# A nanobody against a Maf-like protein

The site on this Maf-like protein from fabids mixes basic and acidic side chains with exposed methionines, isoleucines and stretches of open backbone. A binder has to cover the nonpolar patches while finding partners for the polar groups it takes out of water. Every structure and effect on binding described here is a model's prediction, a reasonable guess at best, and none is measured.

Target: MSFQIILGSASMARRKILAEMGYEFTILTADIDEKSIRMDKPEELVMVLAEAKADAIISRLQSTSQPDEDAHATLLITADTVVVYEGIIREKPSSKEEAWNFIKGYSGGQAAVIGSVFVTNLKTGKRKGGCCRAEVYFHVIPEEIIDSLIEEGITLDVAGGLMLEHPLISPFVEAVVGTTDTVMGLPKEFTEKLIHEALQLP

Starting nanobody: QVQLQESGGGLVQAGGSLRLSCAASAAIFRLYDMGWYRQAPGKERAAAAAAGYGGWTWAADSVKGRFTISRDNAKNTVYLQMNSLKPEDTAVYYCAAITDASDSPDYWGQGTQVTVSS

Modelled complex:
């Protein structure tokens, strides 16, 4: 391969997905004030956030003044993901009580995961991206399982209190409409398409 | 709350080895992805290595083959074995805990100094 990839995320799920696709990459992130960016539509929000991340990372790269002078293209991949329940964007729970109520709502029901991916070619400045949706359907989750999840505490650190790979939750996932890699934060097929478009490959 | 404490830093000659440890106080350690970041003098903090909850590991190109991350979930501890150290590895090394909901690590340790002399 004659190009380089920068992944604009610390997420291990996104790192693992990109590695499973066969790519090598470096990590570079830049903080943005995500809470100051508010959109009513989840699709618009994730797209604006992923582009804001790309812009912030590009600004960091320019300030370091060490460009790769080889003729190789460098691709920057940024992404954002939100959980939506009954049309409402669900952020990190503010308390154990709220986290419990979030998870109780998913029991016997569904939540949507909406994620964006953008690929920016740093040599040409061209940017391509969009968003993907997945829906996760749950069996009834026993309240004692919910209690155990809340007691662990990690639900306060994840959007919507939802961590699909968690051993206590995964047995209660009934179905995923869409792809699990979309749920995990980097839609494989869409990302591969964007990489090929950024490199002008078939 | 997750609290992270690094240890094992120090002064070592180039070509030598050092093992860093990071103990977590939180009962949920086994569900967090863990990583090591480093900040060289005058540089920004950069990702060096990471170990996923499920055992998958990642390392930056600059340390691949020299640094090995491992985790002992029974002891709530993650390790960074650093071999073939170079003066360029001189930095403050930070332990970090990461969830899928964040693009940046959620929790940081206090840091431990590693100095590699030529």
């Amino acid at each position: 391969m004659s190009f380089q990839i920068i992944l604009g995320s610390a997420s291990m799920a996104r790192r693992k997905i990109l590695a499973e696709m066969g790519y090598e990459f470096t990590i570079l992130t830049a903080d943005i004030d995500e809470k100051s960016i508010r959109m009513d539509k989840p699709e618009e929000l994730v797209m604006v956030l992923a582009e804001a991340k790309a812009d912030a990372i590009i600004s960091r790269l320019q300030s370091t003044s060490q460009p790769d002078e080889d003729a190789h293209a460098t691709l920057l991949i940024t992404a954002d993901t939100v959980v939506v329940y009954e049309g409402i964007i669900r952020e990190k729970p503010s308390s154990k009580e709220e986290a419990w109520n979030f998870i109780k709502g998913y029991s016997g029901g569904q939540a949507a995961v909406i994620g964006s991916v953008f690929v920016t070619n740093l040599k040409t400045g061209k940017r391509k991206g969009g968003c993907c949706r997945a829906e996760v359907y749950f069996h009834v989750i026993p309240e004692e399982i919910i209690d155990s999840l809340i007691e662990e505490g990690i639900t306060l650190d994840v959007a919507g209190g939802l961590m699909l790979e968690h051993p206590l939750i995964s047995p209660f996932v009934e179905a995923v409409v869409g792809t699990t890699d979309t749920v995990m934060g980097l839609p494989k097929e869409f990302t591969e398409k964007l990489i090929h478009e950024a490199l002008q490959l078939p | 709350q997750v609290q992270l404490q690094e240890s094992g830093g120090g002064l070592v000659q180039a070509g030598g080895s050092l093992r860093l440890s990071c103990a977590a106080s939180a009962a949920i350690f086994r569900l967090y992805d863990m990583g090591w970041y480093r900040q060289a003098p005058g540089k920004e903090r950069a990702a060096a290595a990471a170990a996923g909850y499920g055992g998958w590991t990642w390392a930056a190109d600059s340390v691949k083959g020299r640094f090995t991350i491992s985790r002992d979930n029974a002891k709530n501890t993650v390790y960074l074995q650093m071999n073939s150290l170079k003066p360029e590895d001189t930095a403050v090394y930070y332990c970090a805990a990461i969830t899928d909901a964040s693009d940046s690590p959620d929790y940081w340790g206090q840091g431990t100094q590693v100095t590699v002399s030529s």

Residues are numbered sequentially along each chain, not by an antibody scheme, and belong to the nanobody unless marked as the target's. Each design is made from, and compared with, the best one so far, called the parent.

## CDR3 and the neighboring CDR2 loop

The first design carries I98H in CDR3, and the calculation favors it. I98 rests against target A10, whereas the more polar histidine only grazes target A10, M12 and R15. Elsewhere, Y53 gains a hydrogen bond to target E165, while A101 leaves target V158 and S104 loses its bond to target D31. The benefit may come from this resettling, since the histidine's own contacts explain little. This design becomes the parent.

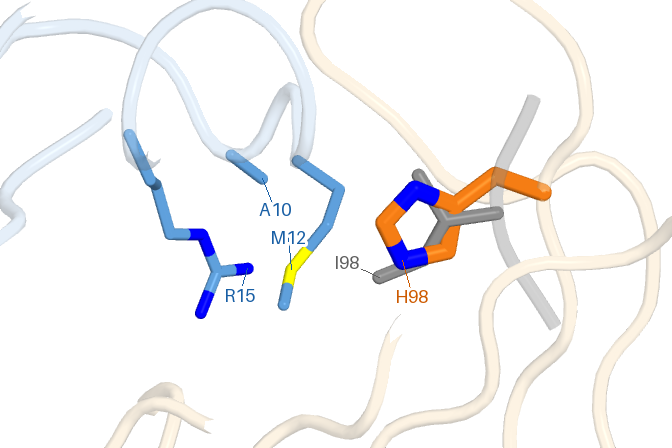
I98H near target A10, M12 and R15, with the old side chain in gray, the new one in orange and target residues in blue. Here and below, any dashes link polar atoms that lie close in one sampled model; the text follows the consensus of the predictions, so the two can differ.

D103E, also in CDR3, is strongly disfavored. The aspartate hydrogen-bonds to target S9 and forms salt bridges with target R14 and K53. Glutamate keeps these links, but no longer lies snugly against S9, and its nearby like charge is now target D80 instead of E34. The contacts hardly account for so large a penalty, though the extra methylene may fit this pocket poorly.

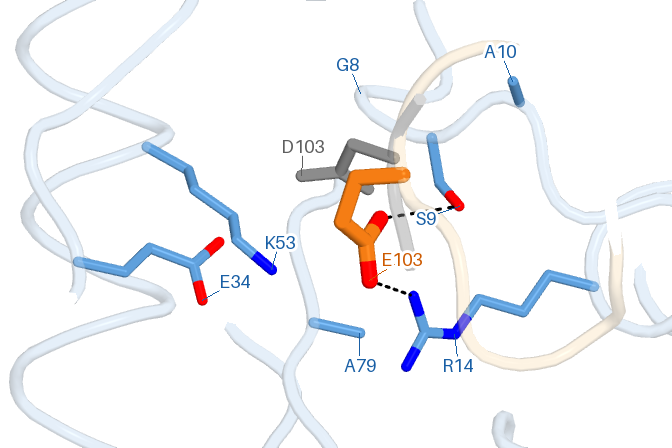
D103E among target S9, A10, R14, E34 and K53.

The calculation disfavors Y53I in CDR2. Tyrosine lies against target M163 and hydrogen-bonds to target E165, while isoleucine makes no lasting contact with the target. A shorter, branched side chain apparently cannot reach the surface that the ring covers.

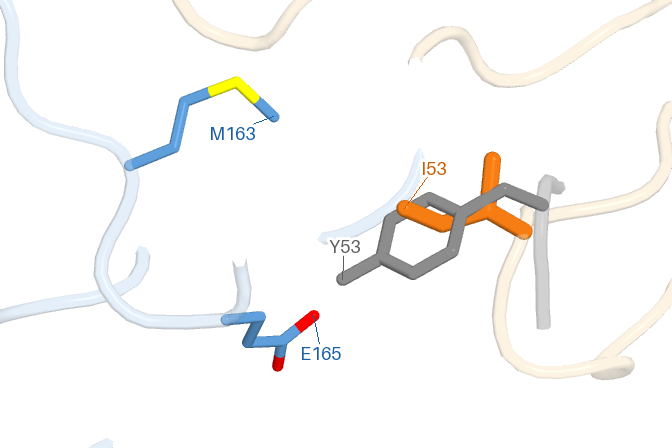
Y53I beside target M163 and E165.

Combining T99Y and A101H in CDR3 gives a heavily disfavored design. Y99 spreads over target I154, V158 and M163, but lacks threonine's hydrogen bond to the backbone of target D157. H101 loses alanine's backbone bond to target R14 and only brushes its surroundings, and the salt bridge from D106 to target K92 also goes. Added bulk seems a poor trade for these polar links, although neither change can be blamed alone.

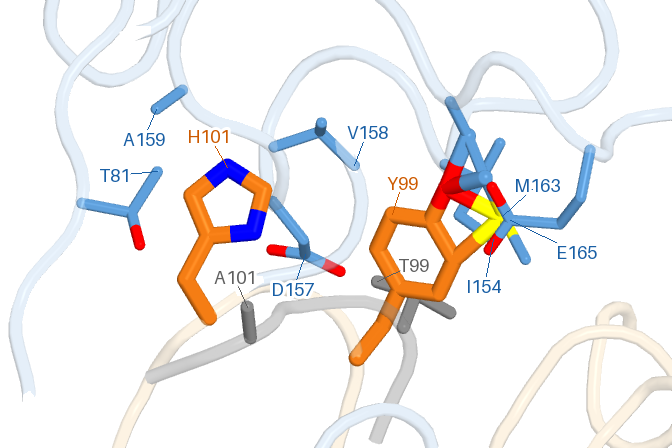
T99Y and A101H with target T81, I154, D157, V158 and M163.

## Around target M12 and R14

A50M in CDR2, together with D103E, is strongly disfavored by the calculation. The model cannot place this nanobody with confidence, so its new contacts are unknown. In the parent, the small A50 sits against target M12, where methionine might be crowded. However, D103E is very costly by itself, so the result says little about position 50.

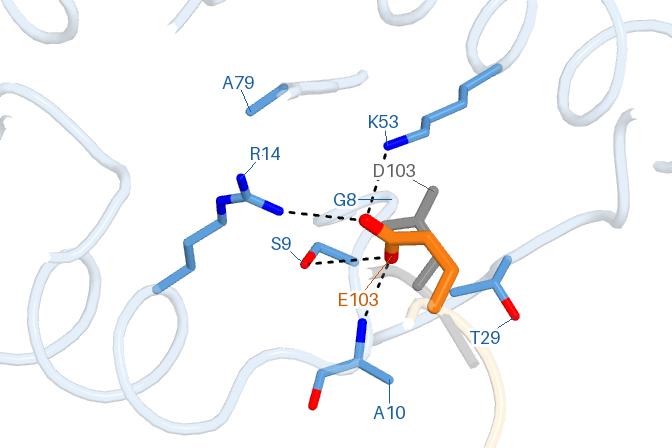
D103E near target S9, A10, R14 and K53.

The next design pairs T99Y with A101S and is also sharply disfavored. No reliable binding mode emerges to show what becomes of the parent's bonds to target D157 and R14. Because T99Y fares badly beside both a large and a small residue at 101, suspicion falls on the tyrosine, though it is not tested alone.

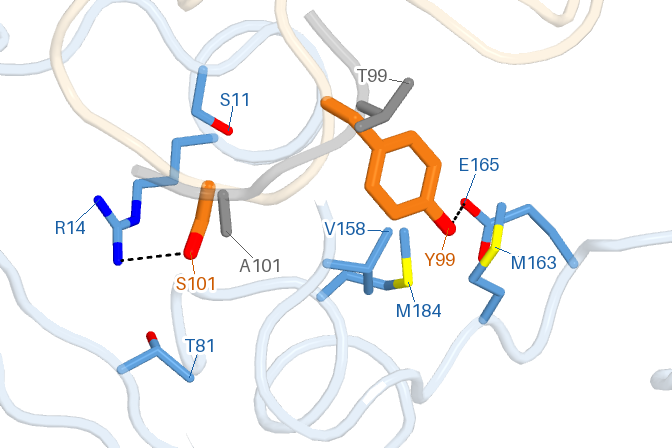
T99Y and A101S with target R14, V158, M163 and M184.

With D103H, the calculation turns strongly against the design, and the complex has no dependable geometry. Histidine removes the negative charge that pairs with target R14 and K53 and puts a ring in its place. Taken with the glutamate result, this suggests that both charge and size matter here.

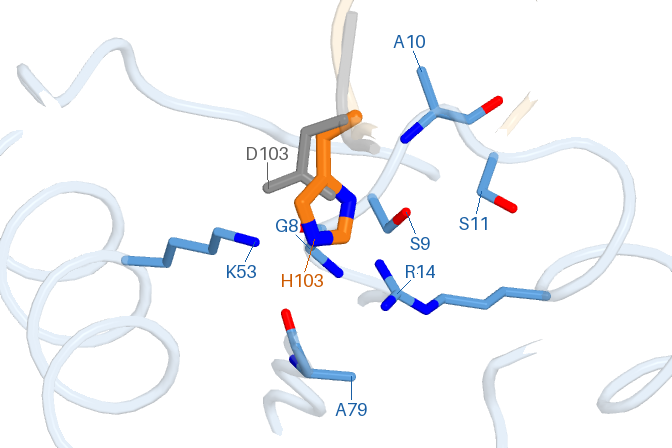
D103H, laid onto the parent's pose, near target S9, R14 and K53.

D33E in CDR1 and T57Q in CDR2 are, as a pair, heavily disfavored. In the parent, D33 rests on target M12 and T57 just skims it. Both replacements are longer and could crowd that methionine, but the predicted arrangement is too uncertain to confirm this or to separate their effects.

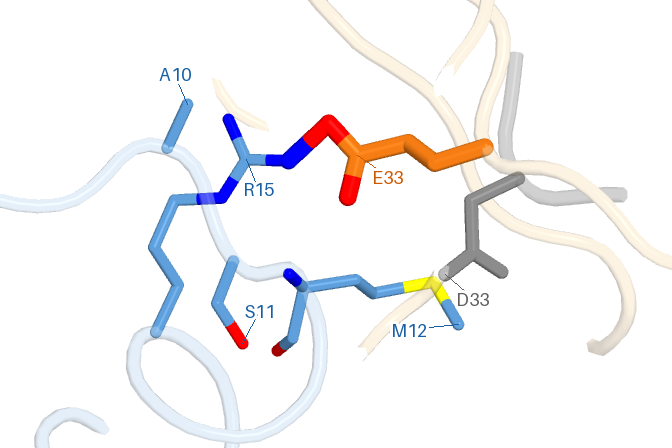
D33E beside target A10, S11, M12 and R15.

A101T with S104R, both in CDR3, is favored by the calculation. Position 101 gives up its backbone bond to target R14 and instead packs against target M184, a contact suited to threonine's methyl group. The backbone of D100 also gains hydrogen bonds to the backbone of target M12 and A13. Neither serine nor arginine at 104 holds a steady contact in this comparison. A better-seated loop is a plausible explanation, with the credit shared by the pair, and both changes pass into the new parent.

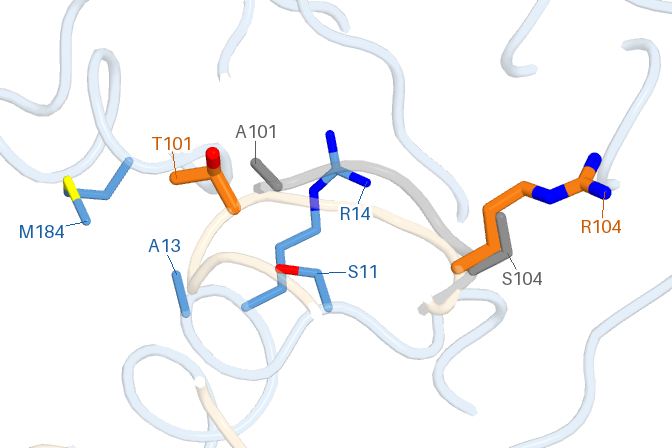
A101T and S104R with target S11, A13, R14 and M184.

## The CDR1 edge and the aromatic contacts

F29S in CDR1 is disfavored. Phenylalanine has no regular contact with the target, whereas serine touches and hydrogen-bonds to target E152. Meanwhile, L31 loses target I154 and T101 loses target M184. The ring may support the loop's shape from within, and an exposed hydrogen bond that competes with water may not repay its removal.

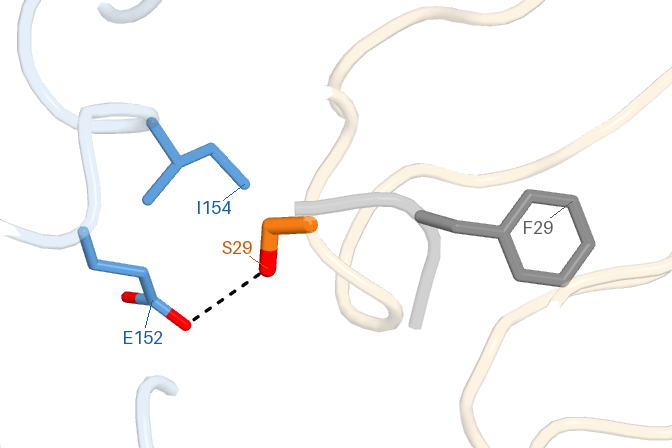
F29S near target E152 and I154.

The calculation strongly disfavors W58L in CDR2 combined with D100Y in CDR3. Tryptophan spans target R15, F25 and I27, but leucine reaches only R15, and nearby W56 loses contact with target R15 and A19. Y100 finds new packing on target M163 and M184 and new bonds to target S11 and L162. Yet the backbone pairing with target M12 and A13 disappears, as does T101's contact with M184. The loss on either side could be responsible.

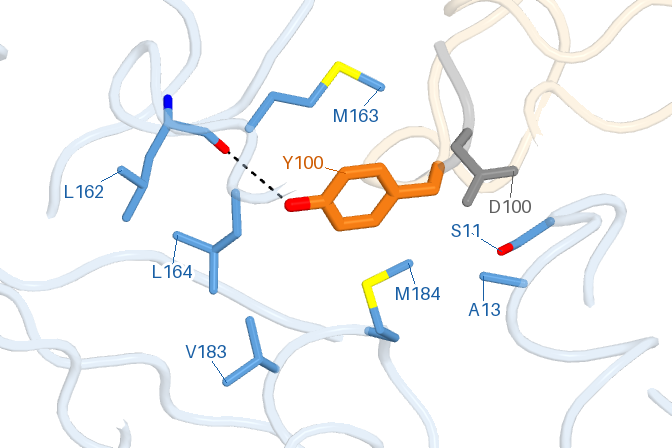
D100Y among target S11, A13, L162, M163 and M184.

H98F and S102T together are strongly disfavored, leaving no trustworthy model of the complex. The parent's H98 and S102 both lie near target A10 and touch the target only lightly. Slight contact need not mean spare room, and either larger side chain might disturb the fold of CDR3.

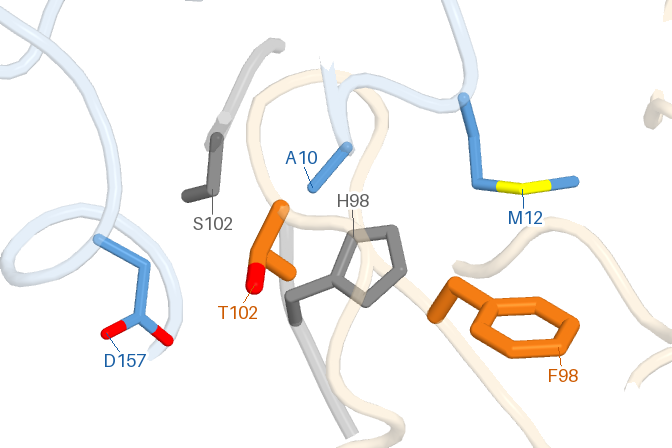
H98F and S102T near target A10, M12 and D157.

## Around target D157 and M184

A design with only T99K is heavily disfavored by the calculation. T99 nestles against target I154, D157 and V158 while hydrogen-bonding to the D157 backbone. Lysine keeps only the packing on D157 and brings a positive charge close to target K92. The backbone bond from D100 to target M12 is lost as well.

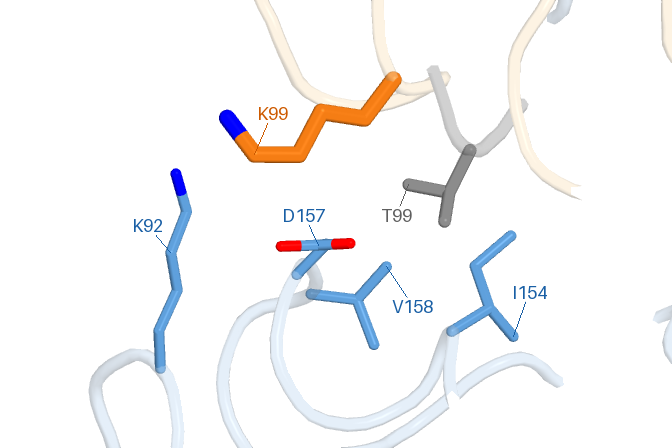
T99K with target K92, I154, D157 and V158.

T99R is likewise strongly disfavored. Arginine touches target D157 and V158 but loses I154 and the backbone bond, and T101 comes away from target M184. No clash of charges with K92 appears this time. Tyrosine, lysine and arginine all forfeit the same hydrogen bond wherever a pose is available, which points to a need for threonine's short reach and hydroxyl.

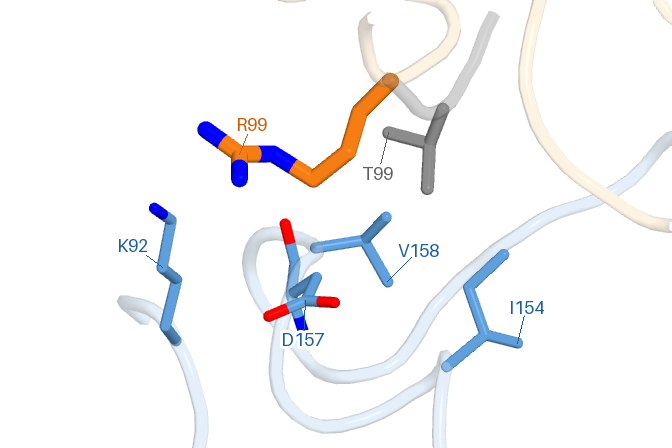
T99R with target K92, I154, D157 and V158.

Changing W58D and T101F at once yields a sharply disfavored design that the model cannot dock convincingly. Aspartate would put a charge where tryptophan covers target F25 and I27, and phenylalanine may be too large for threonine's place against target M184. Either could be enough.

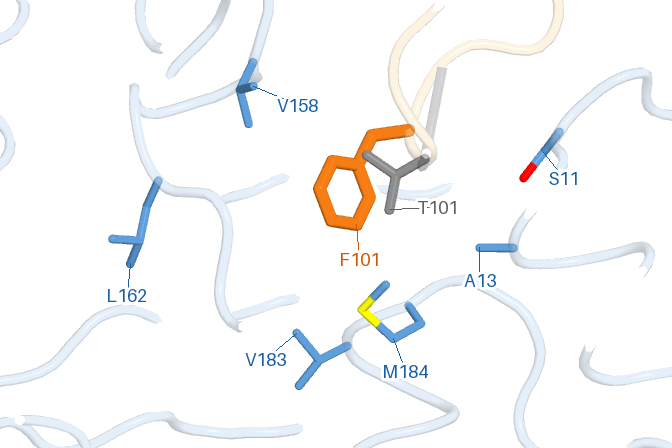
T101F, laid onto the parent's pose, near target A13, V158, L162 and M184.

## The rim along target I154 and M163

The calculation favors Y53F in CDR2 combined with S102A in CDR3. In this parent, Y53 lies on target M163 without its earlier bond to target E165, so its hydroxyl appears dispensable. F53 packs against both residues. A102 still grazes target A10 and S11 but no longer D157, and L31 shifts from target I154 to P167. Shedding hydroxyls that lack partners may make burial cheaper, though the two effects are not separated. This design takes over as parent.

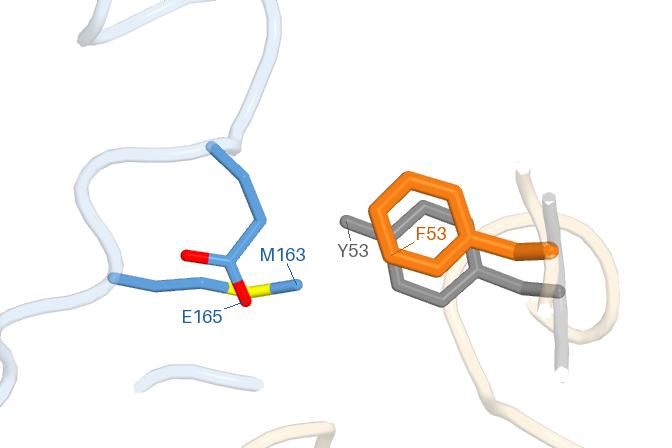
Y53F against target M163 and E165.

Y32P in CDR1 with D103N is strongly disfavored, and its placement on the target is unresolved. Proline cannot reproduce tyrosine's packing on target I154 or its hydrogen bond to target D157, and it constrains the backbone. Asparagine keeps aspartate's size but lacks the charge for salt bridges to target R14 and K53. Both are plausible causes.

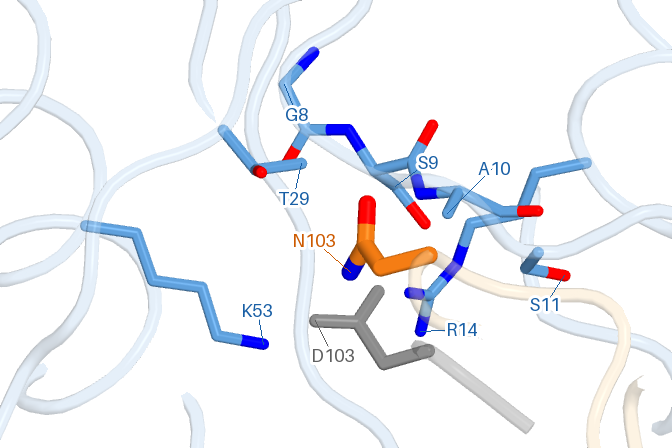
D103N, laid onto the parent's pose, near target S9, A10, R14 and K53.

I28L in CDR1 plus F53N is heavily disfavored by the calculation. Leucine keeps isoleucine's contacts with target E152 and I154, while L31 moves from target P167 back to I154. Asparagine loses the ring's hold on target M163 and E165. That resembles the isoleucine result and makes position 53 the likelier cause, without clearing I28L.

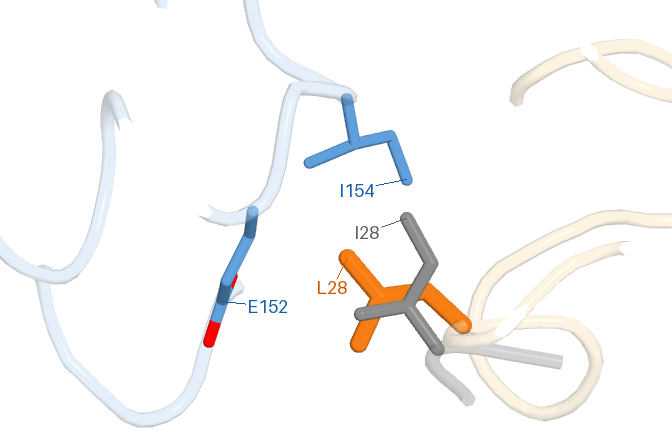
I28L beside target E152 and I154.

## What this target wants from a binder

The best design overall carries Y53F, I98H, A101T, S102A and S104R. The calculation favors it strongly over the start and predicts its interface with confidence.

Its sequence: QVQLQESGGGLVQAGGSLRLSCAASAAIFRLYDMGWYRQAPGKERAAAAAAGFGGWTWAADSVKGRFTISRDNAKNTVYLQMNSLKPEDTAVYYCAAHTDTADRPDYWGQGTQVTVSS

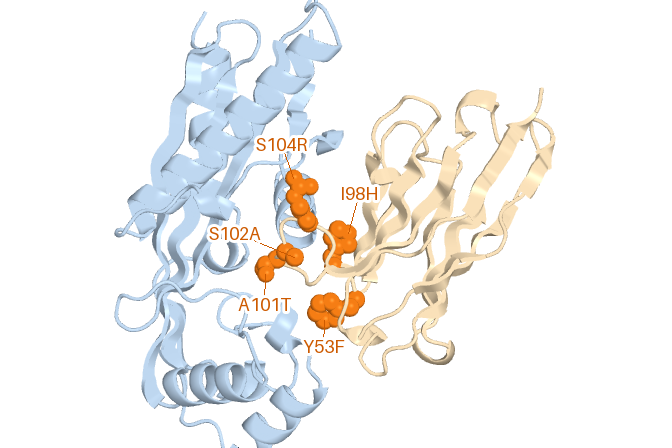
The whole final complex, with the target in pale blue, the nanobody in pale orange and the side chains that differ from the start as orange spheres.

The predictions favor a closely fitted CDR3. The clearest preferences are aspartate at 103, facing target S9, R14 and K53, and threonine at 99, bonded to the backbone of target D157. The favored loop also pairs the D100 backbone with target M12 and A13, sets T101 against target M184, and carries H98 and a small A102. D106 forms a salt bridge with target K92, and in the final model R104 forms one with target D31, though its separate value is unknown.

Around that loop, the predictions favor aromatic cover: a ring at 53 over target M163 and, on evidence from paired changes, W58 across target R15, F25 and I27 and Y32 against target I154 and D157. F29 appears worth keeping even without a target contact.

The changes to avoid, by these predictions, are lengthening or neutralizing D103, putting long side chains at 99 and removing the ring at 53. Added bulk at 100 and 101 or around target M12 also deserves caution. New contacts do not appear to make up for losing the short polar links that seat CDR3.